# An antibody Fv against a DUF1653 domain-containing protein

The binder covered an exposed loop of aromatic and acidic residues, together with a neighbouring helix and strands, on a DUF1653 domain-containing protein from the TACK group. None of these binders was made or assayed, so all structures and binding effects are predictions.

Target sequence: MTEDKFKNEKIKLTPETGFNLVGMDYFAEPGNQLYLVEHFEMYQDALNAKKDRKNPDEYFVLYKGTGEEFFCR

Starting Fv: VH: QVQLQQPGAELVKPGASVKLSCKASGYSFTFSLMHWVKQRPGRGLEWIGRIPTIFDAAKYNEKFKSKATLTVDKPSSTAYMQLSSLTSEDSAVYYCARFDLSTYPLYLYWGQGTTLTVSS VL: QAVVTQESALTTSPGETVTLTCRSSTGAVGTSYYVNWVQEKPDHLFTGLIGGTSSRMPGVPARFSGSLIGDKAALTITGAQTEDEAIYFCALSNNRGMVFGGGTKLTVL

Backbone model:
């Protein structure tokens, strides 16, 4: 199922500790739409890295405790 | 096939707000990229913004940032666009258009449009 | 910021081949954008034709084909028919949004 593919991408990219900056490519094939940009130990570092990107709205900080919802700014 | 249902017409007064709906029927709404488009005679098509159904991450054409607000209600499979502080310049046909992100290649499916008339 | 340019009008005859083009002010269309072609018929009837530059949507007649010609996207109608009289828009998409060309009014006489 395509919903399962997206859920699996999210699970793969949720770190056990710390924070992952993750990008979304809406125009990629299903199963390849999320990608890891970088892992951070500190939330603020991940957030700063997001804000420094040309198009911050395409990037998300993913961390444990958001496994069912993976958005934060 | 995928159907996007929009009301045919809305009549509103200047200064009011309106919330236009776009209901998906018969198929999964949960992995969509929903676009909104304005058409006026002689002005072509203007992209207003888009909202993915899996994130609350709407993005807008700068021209429409203070005019339009996009939301999604997943339980009802409905996308919404609220237009505020209406003027006669907002009279137009408004379309929703959808990419199904669970498929490839991506095809653009159109609603039938809502004709908005802003009149005293 | 891109300006997307299409022919404003083209005239063809039944049975002839006609090609509509779509150019972006920002450079090569095929590398920068996800390309869709859309047909508008009377009473604001919008129907998707092509996605991903060249892939026909289910139910679209085989006479419609999409391609790249240099820096432009192209929609070719091989063996045009009277019912193909319509306005054709290209839509150029990326993660940030979508921009439309001005539309080509195709007349079939």
């Amino acid at each position: 199922m395509t919903e399962d593919k997206f859920k699996n991408e999210k699970i793969k990219l949720t770190p056990e500790t710390g924070f992952n900056l993750v990008g979304m490519d809406y125009f990629a094939e299903p199963g390849n739409q999320l990608y890891l940009v970088e892992h951070f130990e500190m939330y603020q570092d991940a957030l700063n890295a997001k804000k420094d990107r040309k198009n911050p709205d395409e990037y998300f900080v993913l961390y444990k405790g958001t496994g069912e919802e993976f958005f934060c700014r | 096939q995928v159907q996007l249902q929009q009301p045919g017409a809305e009549l509103v007064k200047p200064g009011a707000s309106v919330k236009l709906s776009c209901k998906a029927s018969g198929y999964s709404f949960t992995f969509s990229l929903m676009h909104w488009v304005k058409q006026r005679p002689g002005r072509g098509l203007e992209w207003i913004g888009r909202i993915p159904t899996i994130f609350d991450a709407a993005k807008y054409n700068e021209k429409f940032k203070s005019k339009a607000t996009l939301t999604v209600d997943k339980p009802s499979s409905t996308a919404y666009m609220q237009l505020s502080s209406l003027t006669s310049e907002d009279s137009a046909v408004y379309y929703c258009a959808r990419f199904d992100l669970s498929t490839y290649p991506l095809y653009l499916y159109w609603g039938q449009g809502t004709t908005l008339t802003v009149s005293s | 910021q891109a300006v997307v340019t299409q022919e404003s009008a083209l005239t063809t005859s039944p049975g002839e081949t006609v090609t509509l083009t779509c150019r972006s002010s920002t450079g090569a269309v095929g590398t920068s954008y996800y390309v869709n072609w859309v047909q508008e018929k009377p009473d604001h009837l919008f129907t998707g034709l092509i996605g991903g530059t060249s892939s026909r949507m289910p139910g679209v007649p085989a006479r419609f084909s999409g391609s790249l010609i240099g820096d432009k996207a192209a929609l070719t109608i091989t063996g045009a028919q009277t019912e193909d009289e319509a306005i054709y828009f290209c839509a150029l998409s990326n993660n940030r949004g979508m921009v439309f060309g001005g539309g080509t009014k195709l007349t079939v006489l």

Binder residues are marked HC (heavy chain) or LC (light chain) and numbered sequentially along each chain. Unmarked residues belong to the target. Each mutant was compared with the parent sequence, the best design at that point, and substitutions were carried forward only where stated.

## The heavy-chain loops and the interface rim

The first mutant had glutamate in place of HC Lys59, which formed a salt bridge with Asp57. Its predicted affinity was lower than the parent's. The bridge was gone and the new carboxylate lay near Glu58, suggesting charge repulsion.

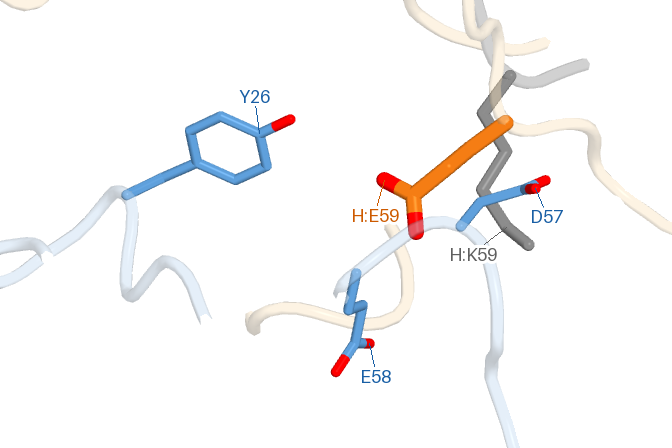
Glutamate (orange) in place of HC Lys59 (gray), with target Tyr26, Asp57 and Glu58 (blue). These views use one predicted model apiece and draw its polar contacts as dashes; the description keeps to bonds found in a majority of the models.

Serine went in place of HC Thr30, aspartate in place of HC Phe31 and isoleucine in place of HC Leu101; the originals contacted Glu3, Phe6 and Tyr26, respectively. The modelled hold on the target loosened. Isoleucine reached Lys5, Phe6 and Tyr26, but serine and aspartate made little contact, so lost hydrogen bonding and aromatic packing may have outweighed that gain.

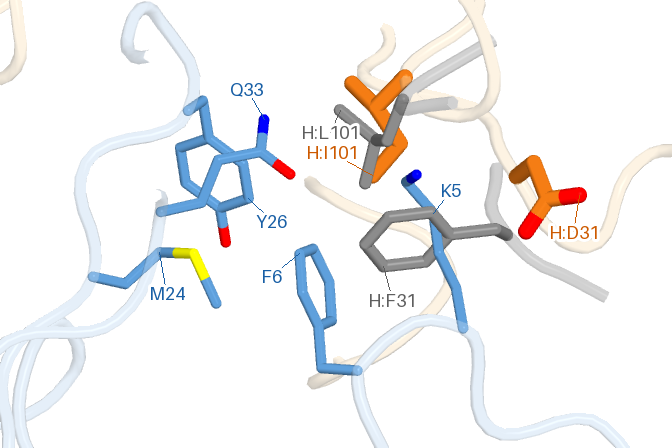
Isoleucine in place of HC Leu101 and aspartate in place of HC Phe31, with Lys5, Phe6 and Tyr26.

Asparagine in place of HC Asp56, which grazed Phe71, accompanied glycine in place of LC Arg96, which rested against Asn55. Neither mutant nor parent was predicted to be the better binder. Both new residues were largely clear of the target, suggesting that the old contacts contributed little.

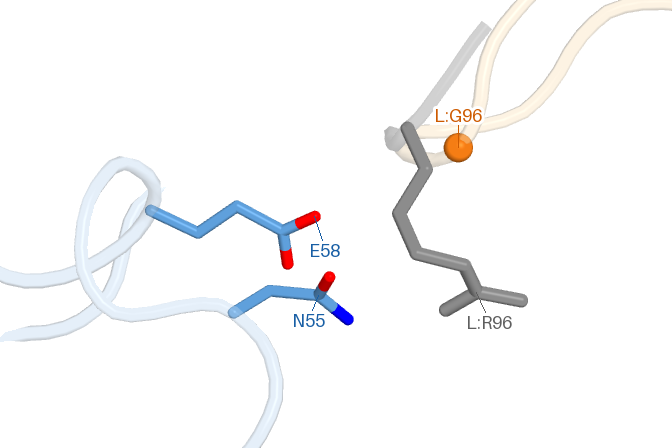
Glycine in place of LC Arg96, with Asn55 and Glu58.

## Around Tyr26 and Phe27

Tyrosine went in place of HC Phe55, which nestled among Met24, Tyr26, Phe60, Phe70 and Phe71. Beside Phe27, leucine went in place of HC Phe99 and glutamate in place of LC Tyr34. Predicted affinity slipped. The complex could not be modelled reliably, so contacts offered no explanation.

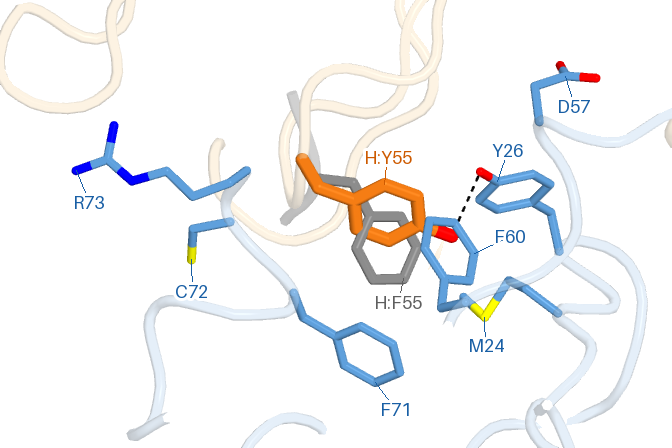
Tyrosine in place of HC Phe55, with Met24, Tyr26, Phe60 and Phe71.

At the same hydrophobic sites, glycine in place of HC Phe55 was paired with methionine in place of HC Phe99. Computed affinity was lower than the parent's. Methionine still met Phe27, whereas glycine left the Met24 and Phe60 patch vacant, a plausible cost.

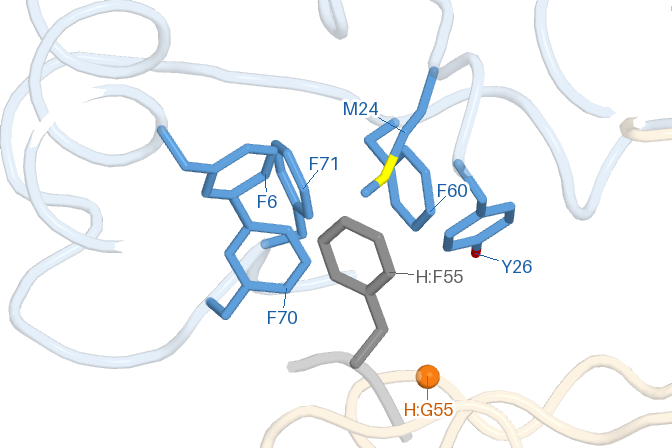
Glycine in place of HC Phe55, with Met24, Tyr26 and Phe60.

Another mutant had tyrosine in place of HC Leu33 (against Tyr26), tryptophan in place of HC Tyr104 (along Ala28 to Pro30) and threonine in place of LC Arg96 (against Asn55). The predicted grip loosened. Both new rings reached Phe27, but the binder shifted, and HC Phe31 and HC Ile54 left Phe6. The added bulk may have disturbed the fit.

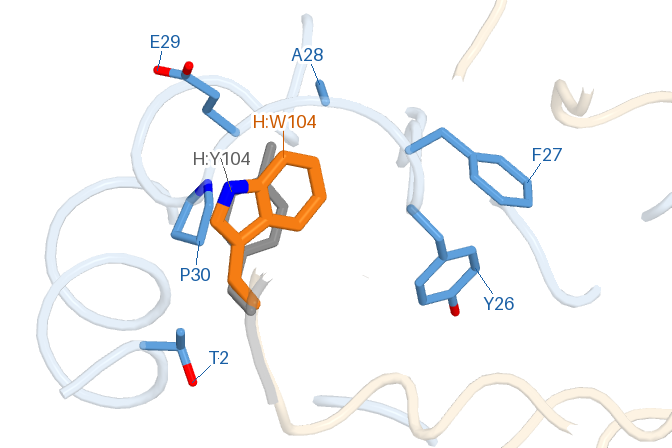
Tryptophan in place of HC Tyr104, with Phe27 to Pro30 and the old binder overlaid on the new pose.

Isoleucine was put in place of HC Arg50, which only brushed Tyr26. Neither version emerged as the better predicted binder. Isoleucine made no lasting contact, and new packing of HC Leu33 on Phe27 perhaps offset the loss of the HC Lys59 salt bridge.

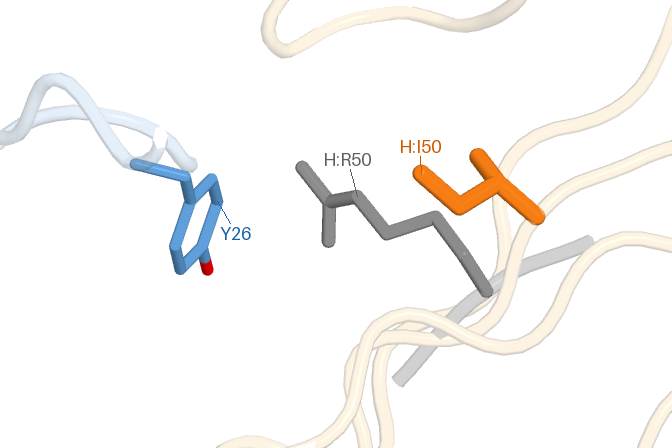
Isoleucine in place of HC Arg50, with Tyr26.

Histidine went in place of LC Tyr34, which lay against Phe27. Predicted affinity climbed, and this mutant became the parent sequence. Histidine kept that contact, while HC Arg50 gained packing on Tyr26 and a salt bridge with Asp57. The smaller ring may have let the interface settle more closely.

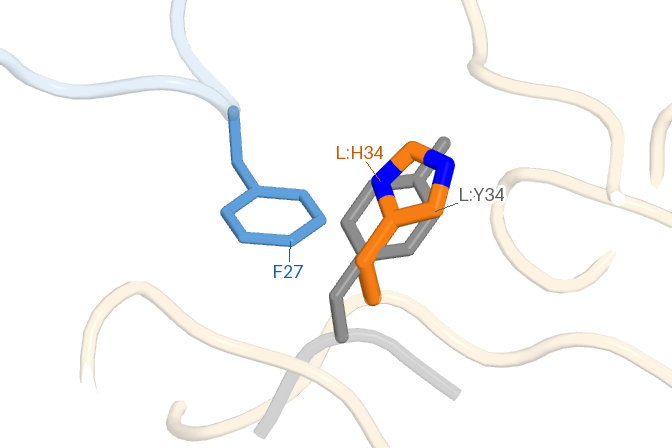
Histidine in place of LC Tyr34, with Phe27.

Serine in place of HC Thr30 (now just grazing Glu3) came with proline in place of HC Tyr104 (against Glu29 and Pro30) and alanine in place of LC Gly30 (clear of the target). Predicted affinity was far lower than the parent's. Serine and alanine made no stable contact, proline kept only Pro30, and HC Leu106 left Phe27. Proline possibly reshaped its loop, though its effect was not isolated.

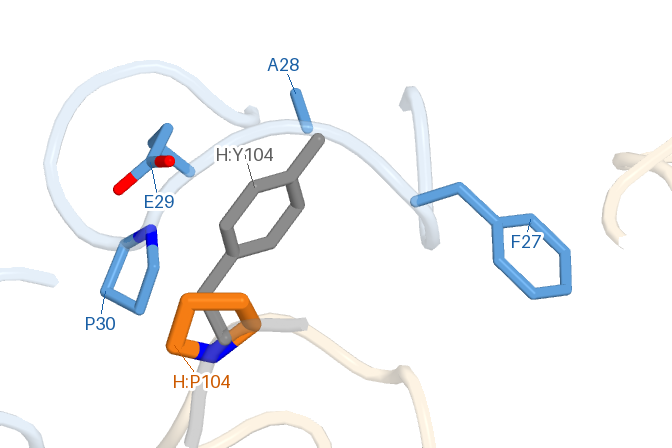
Proline in place of HC Tyr104, with Phe27 to Pro30.

Alanine went in place of HC Pro52 (against Tyr26), lysine in place of HC Ala58 (skimming Asp57) and lysine in place of HC Leu106 (against Phe27). The modelled hold tightened, and all three were carried forward. The first two positions kept their contacts. HC Lys106 lay along Phe27 and hydrogen-bonded to the Ala28 backbone, while the HC Leu101 backbone bonded to Gln33. Adding polar bonds while still covering Phe27 probably helped.

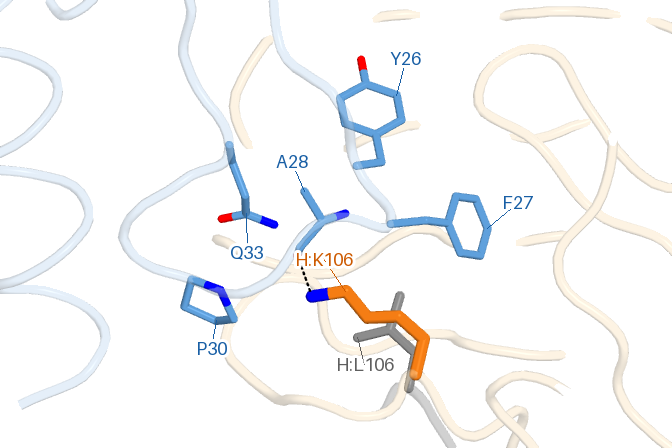
Lysine in place of HC Leu106, with Phe27, Ala28 and Gln33.

## The light chain's third loop

Glutamine was put in place of LC Ser93, another neighbour of Phe27. Of the two, the parent was the better predicted binder. Glutamine still touched Phe27 but HC Leu33 no longer did, hinting at crowding around the ring.

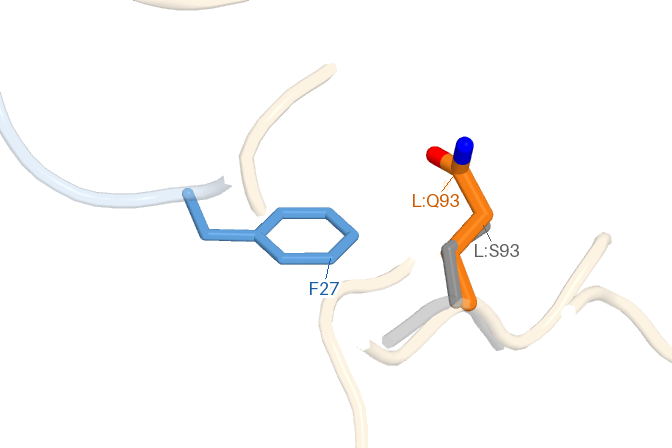
Glutamine in place of LC Ser93, with Phe27.

Arginine in place of HC Lys106, the partner of Phe27 and Ala28, accompanied serine in place of LC Asn95, which hydrogen-bonded to the Met24 and Tyr26 backbone. Predicted affinity fell sharply. Arginine kept lysine's contacts and added a bond to the Tyr26 backbone, but serine lost Met24 and Glu58, and HC Leu101 lost Gln33. Serine may have been too short, or arginine too bulky.

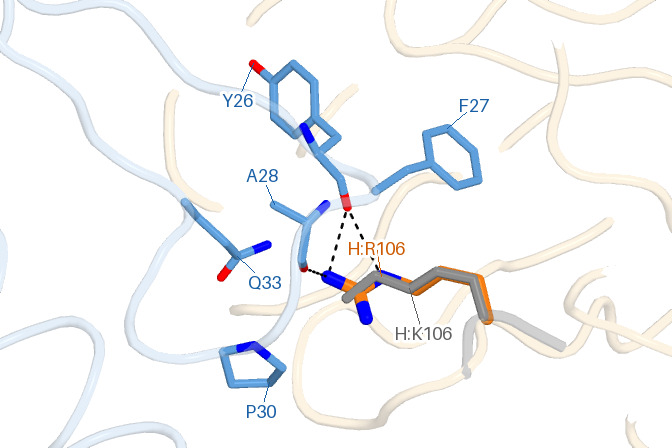
Arginine in place of HC Lys106, with Tyr26, Phe27 and Ala28.

Alanine returned in place of HC Lys58, which skimmed Asp57, and aspartate went in place of LC Arg96, which leaned on Asn55. The mutant was the better predicted binder and became the parent sequence. The new residues scarcely met the target, but HC Ala57 now reached Glu58 and HC Lys59 reached Asn55. Removing long, positive side chains may have let this edge sit closer.

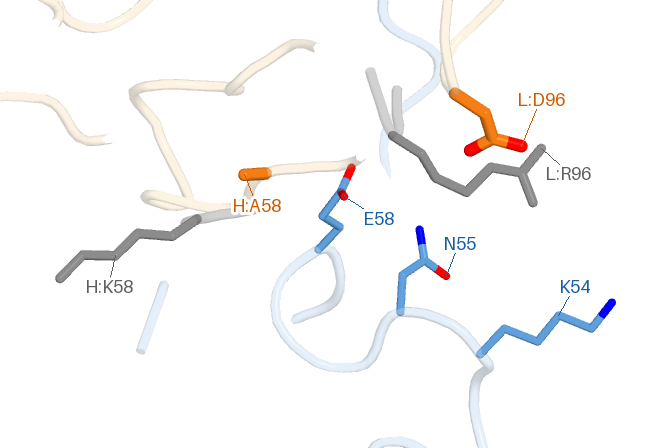
Aspartate in place of LC Arg96 and alanine in place of HC Lys58, with Lys54, Asn55 and Glu58.

## The hydrophobic patch and surrounding loops

Tryptophan went in place of HC Phe55 (now against Met24, Tyr26, Glu58, Phe60 and Cys72), glutamine in place of HC Ser102 (on Thr2) and arginine in place of HC Tyr104 (on Ala28 and Glu29). Expected affinity was lower than the parent's. Tryptophan reached Phe6, glutamine bonded to Thr2 and arginine paired with Glu29, yet HC Lys106 lost its bond to Ala28. The bulkier groups may have displaced useful contacts.

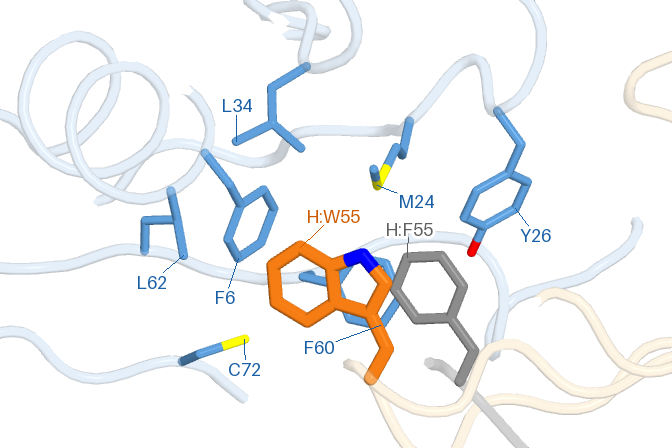
Tryptophan in place of HC Phe55, with Phe6, Met24, Tyr26 and Phe60.

With arginine in place of LC Ser32, which had no stable target contact, the predicted hold was essentially unchanged. Arginine found no partner either, probably because the position lay outside the interface.

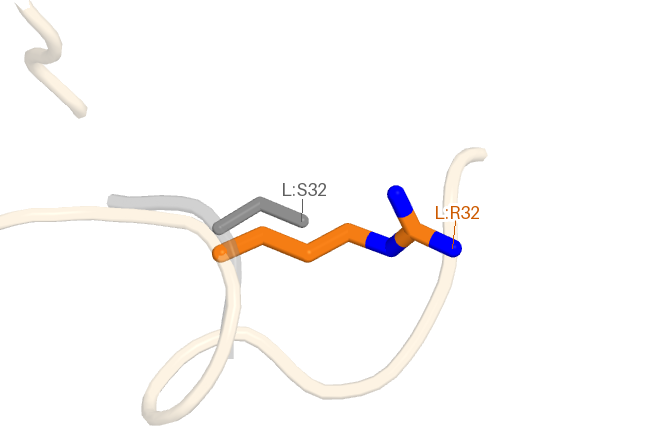
Arginine in place of LC Ser32, with no target residue near enough to draw.

Glycine in place of HC Phe55 (on the hydrophobic patch) came with arginine in place of HC Ser102 (on Thr2) and glycine in place of LC Ser93 (on Phe27). The parent was the better predicted binder. Arginine retained Thr2, but the glycines only grazed Phe60 and Phe27, making lost packing the likely cause.

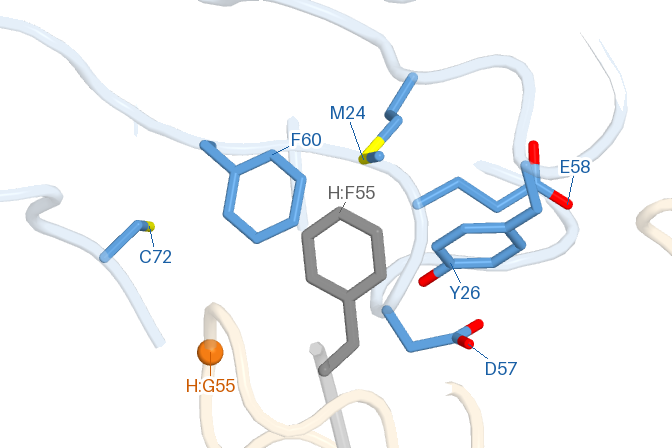
Glycine in place of HC Phe55, with Met24, Tyr26, Phe60 and Cys72.

Where asparagine stood in place of HC Thr103, which brushed Pro30, computed affinity was preserved. Asparagine touched Pro30 just as lightly, suggesting that little depended on this side chain.

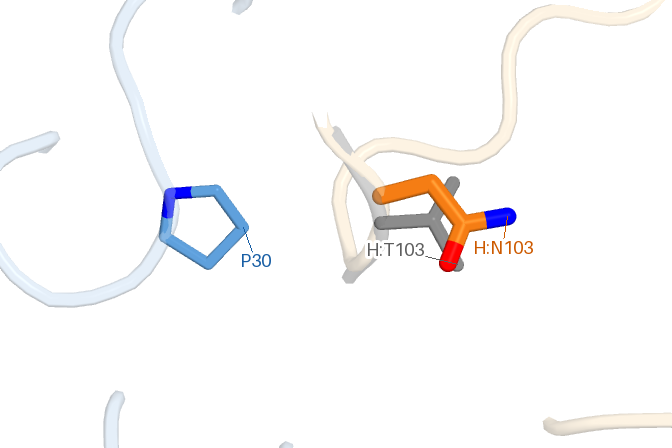
Asparagine in place of HC Thr103, with Pro30.

Isoleucine in place of HC Phe99, against Phe27, was combined with arginine in place of the outlying LC Ser32. Predicted affinity was similar to the parent's. Arginine stayed clear of the target and isoleucine still met Phe27, so an aliphatic side chain apparently sufficed.

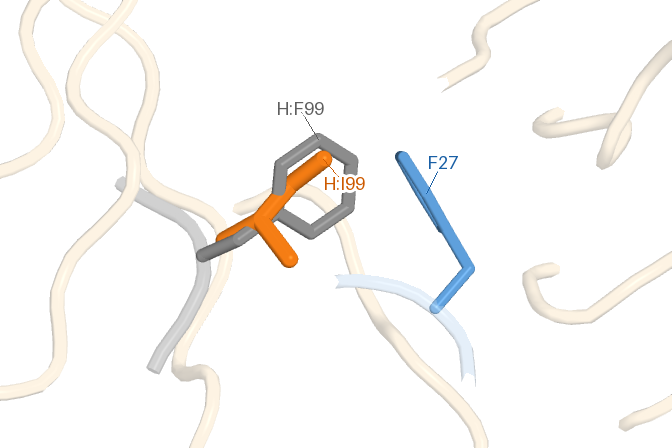
Isoleucine in place of HC Phe99, with Phe27.

## The whole interface

The best design had alanine in place of HC Pro52, lysine in place of HC Leu106, histidine in place of LC Tyr34 and aspartate in place of LC Arg96. It was predicted to bind far better than the starting Fv, with moderate confidence in the modelled interface.

Final Fv: VH: QVQLQQPGAELVKPGASVKLSCKASGYSFTFSLMHWVKQRPGRGLEWIGRIATIFDAAKYNEKFKSKATLTVDKPSSTAYMQLSSLTSEDSAVYYCARFDLSTYPKYLYWGQGTTLTVSS VL: QAVVTQESALTTSPGETVTLTCRSSTGAVGTSYHVNWVQEKPDHLFTGLIGGTSSRMPGVPARFSGSLIGDKAALTITGAQTEDEAIYFCALSNNDGMVFGGGTKLTVL

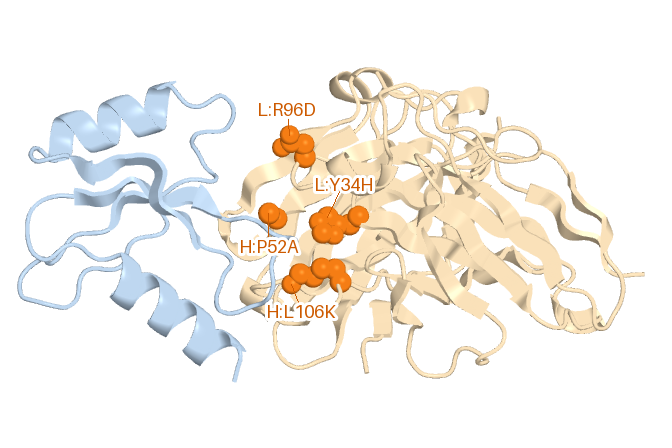
The final complex, with the target pale blue, the binder pale orange and side chains that differ from the start as orange spheres.

The predictions favored a snug enclosure of Tyr26 and Phe27: histidine at LC 34, a small serine at LC 93, and hydrophobic side chains at HC 33, HC 99 and HC 101. They also favored hydrogen bonds to that loop's backbone from LC Asn95 and HC Lys106, phenylalanine at HC 55 against Met24 and Phe60, and tyrosine at HC 104 along Ala28 and Glu29. Those preferences, like alanine at HC 52 and aspartate at LC 96, rested on combined substitutions.

Single substitutions argued against an acid at HC 59, near Asp57 and Glu58, and against a long side chain at LC 93. Every mutant that replaced HC Phe55 or HC Tyr104 was predicted to bind more weakly, even when it made new contacts.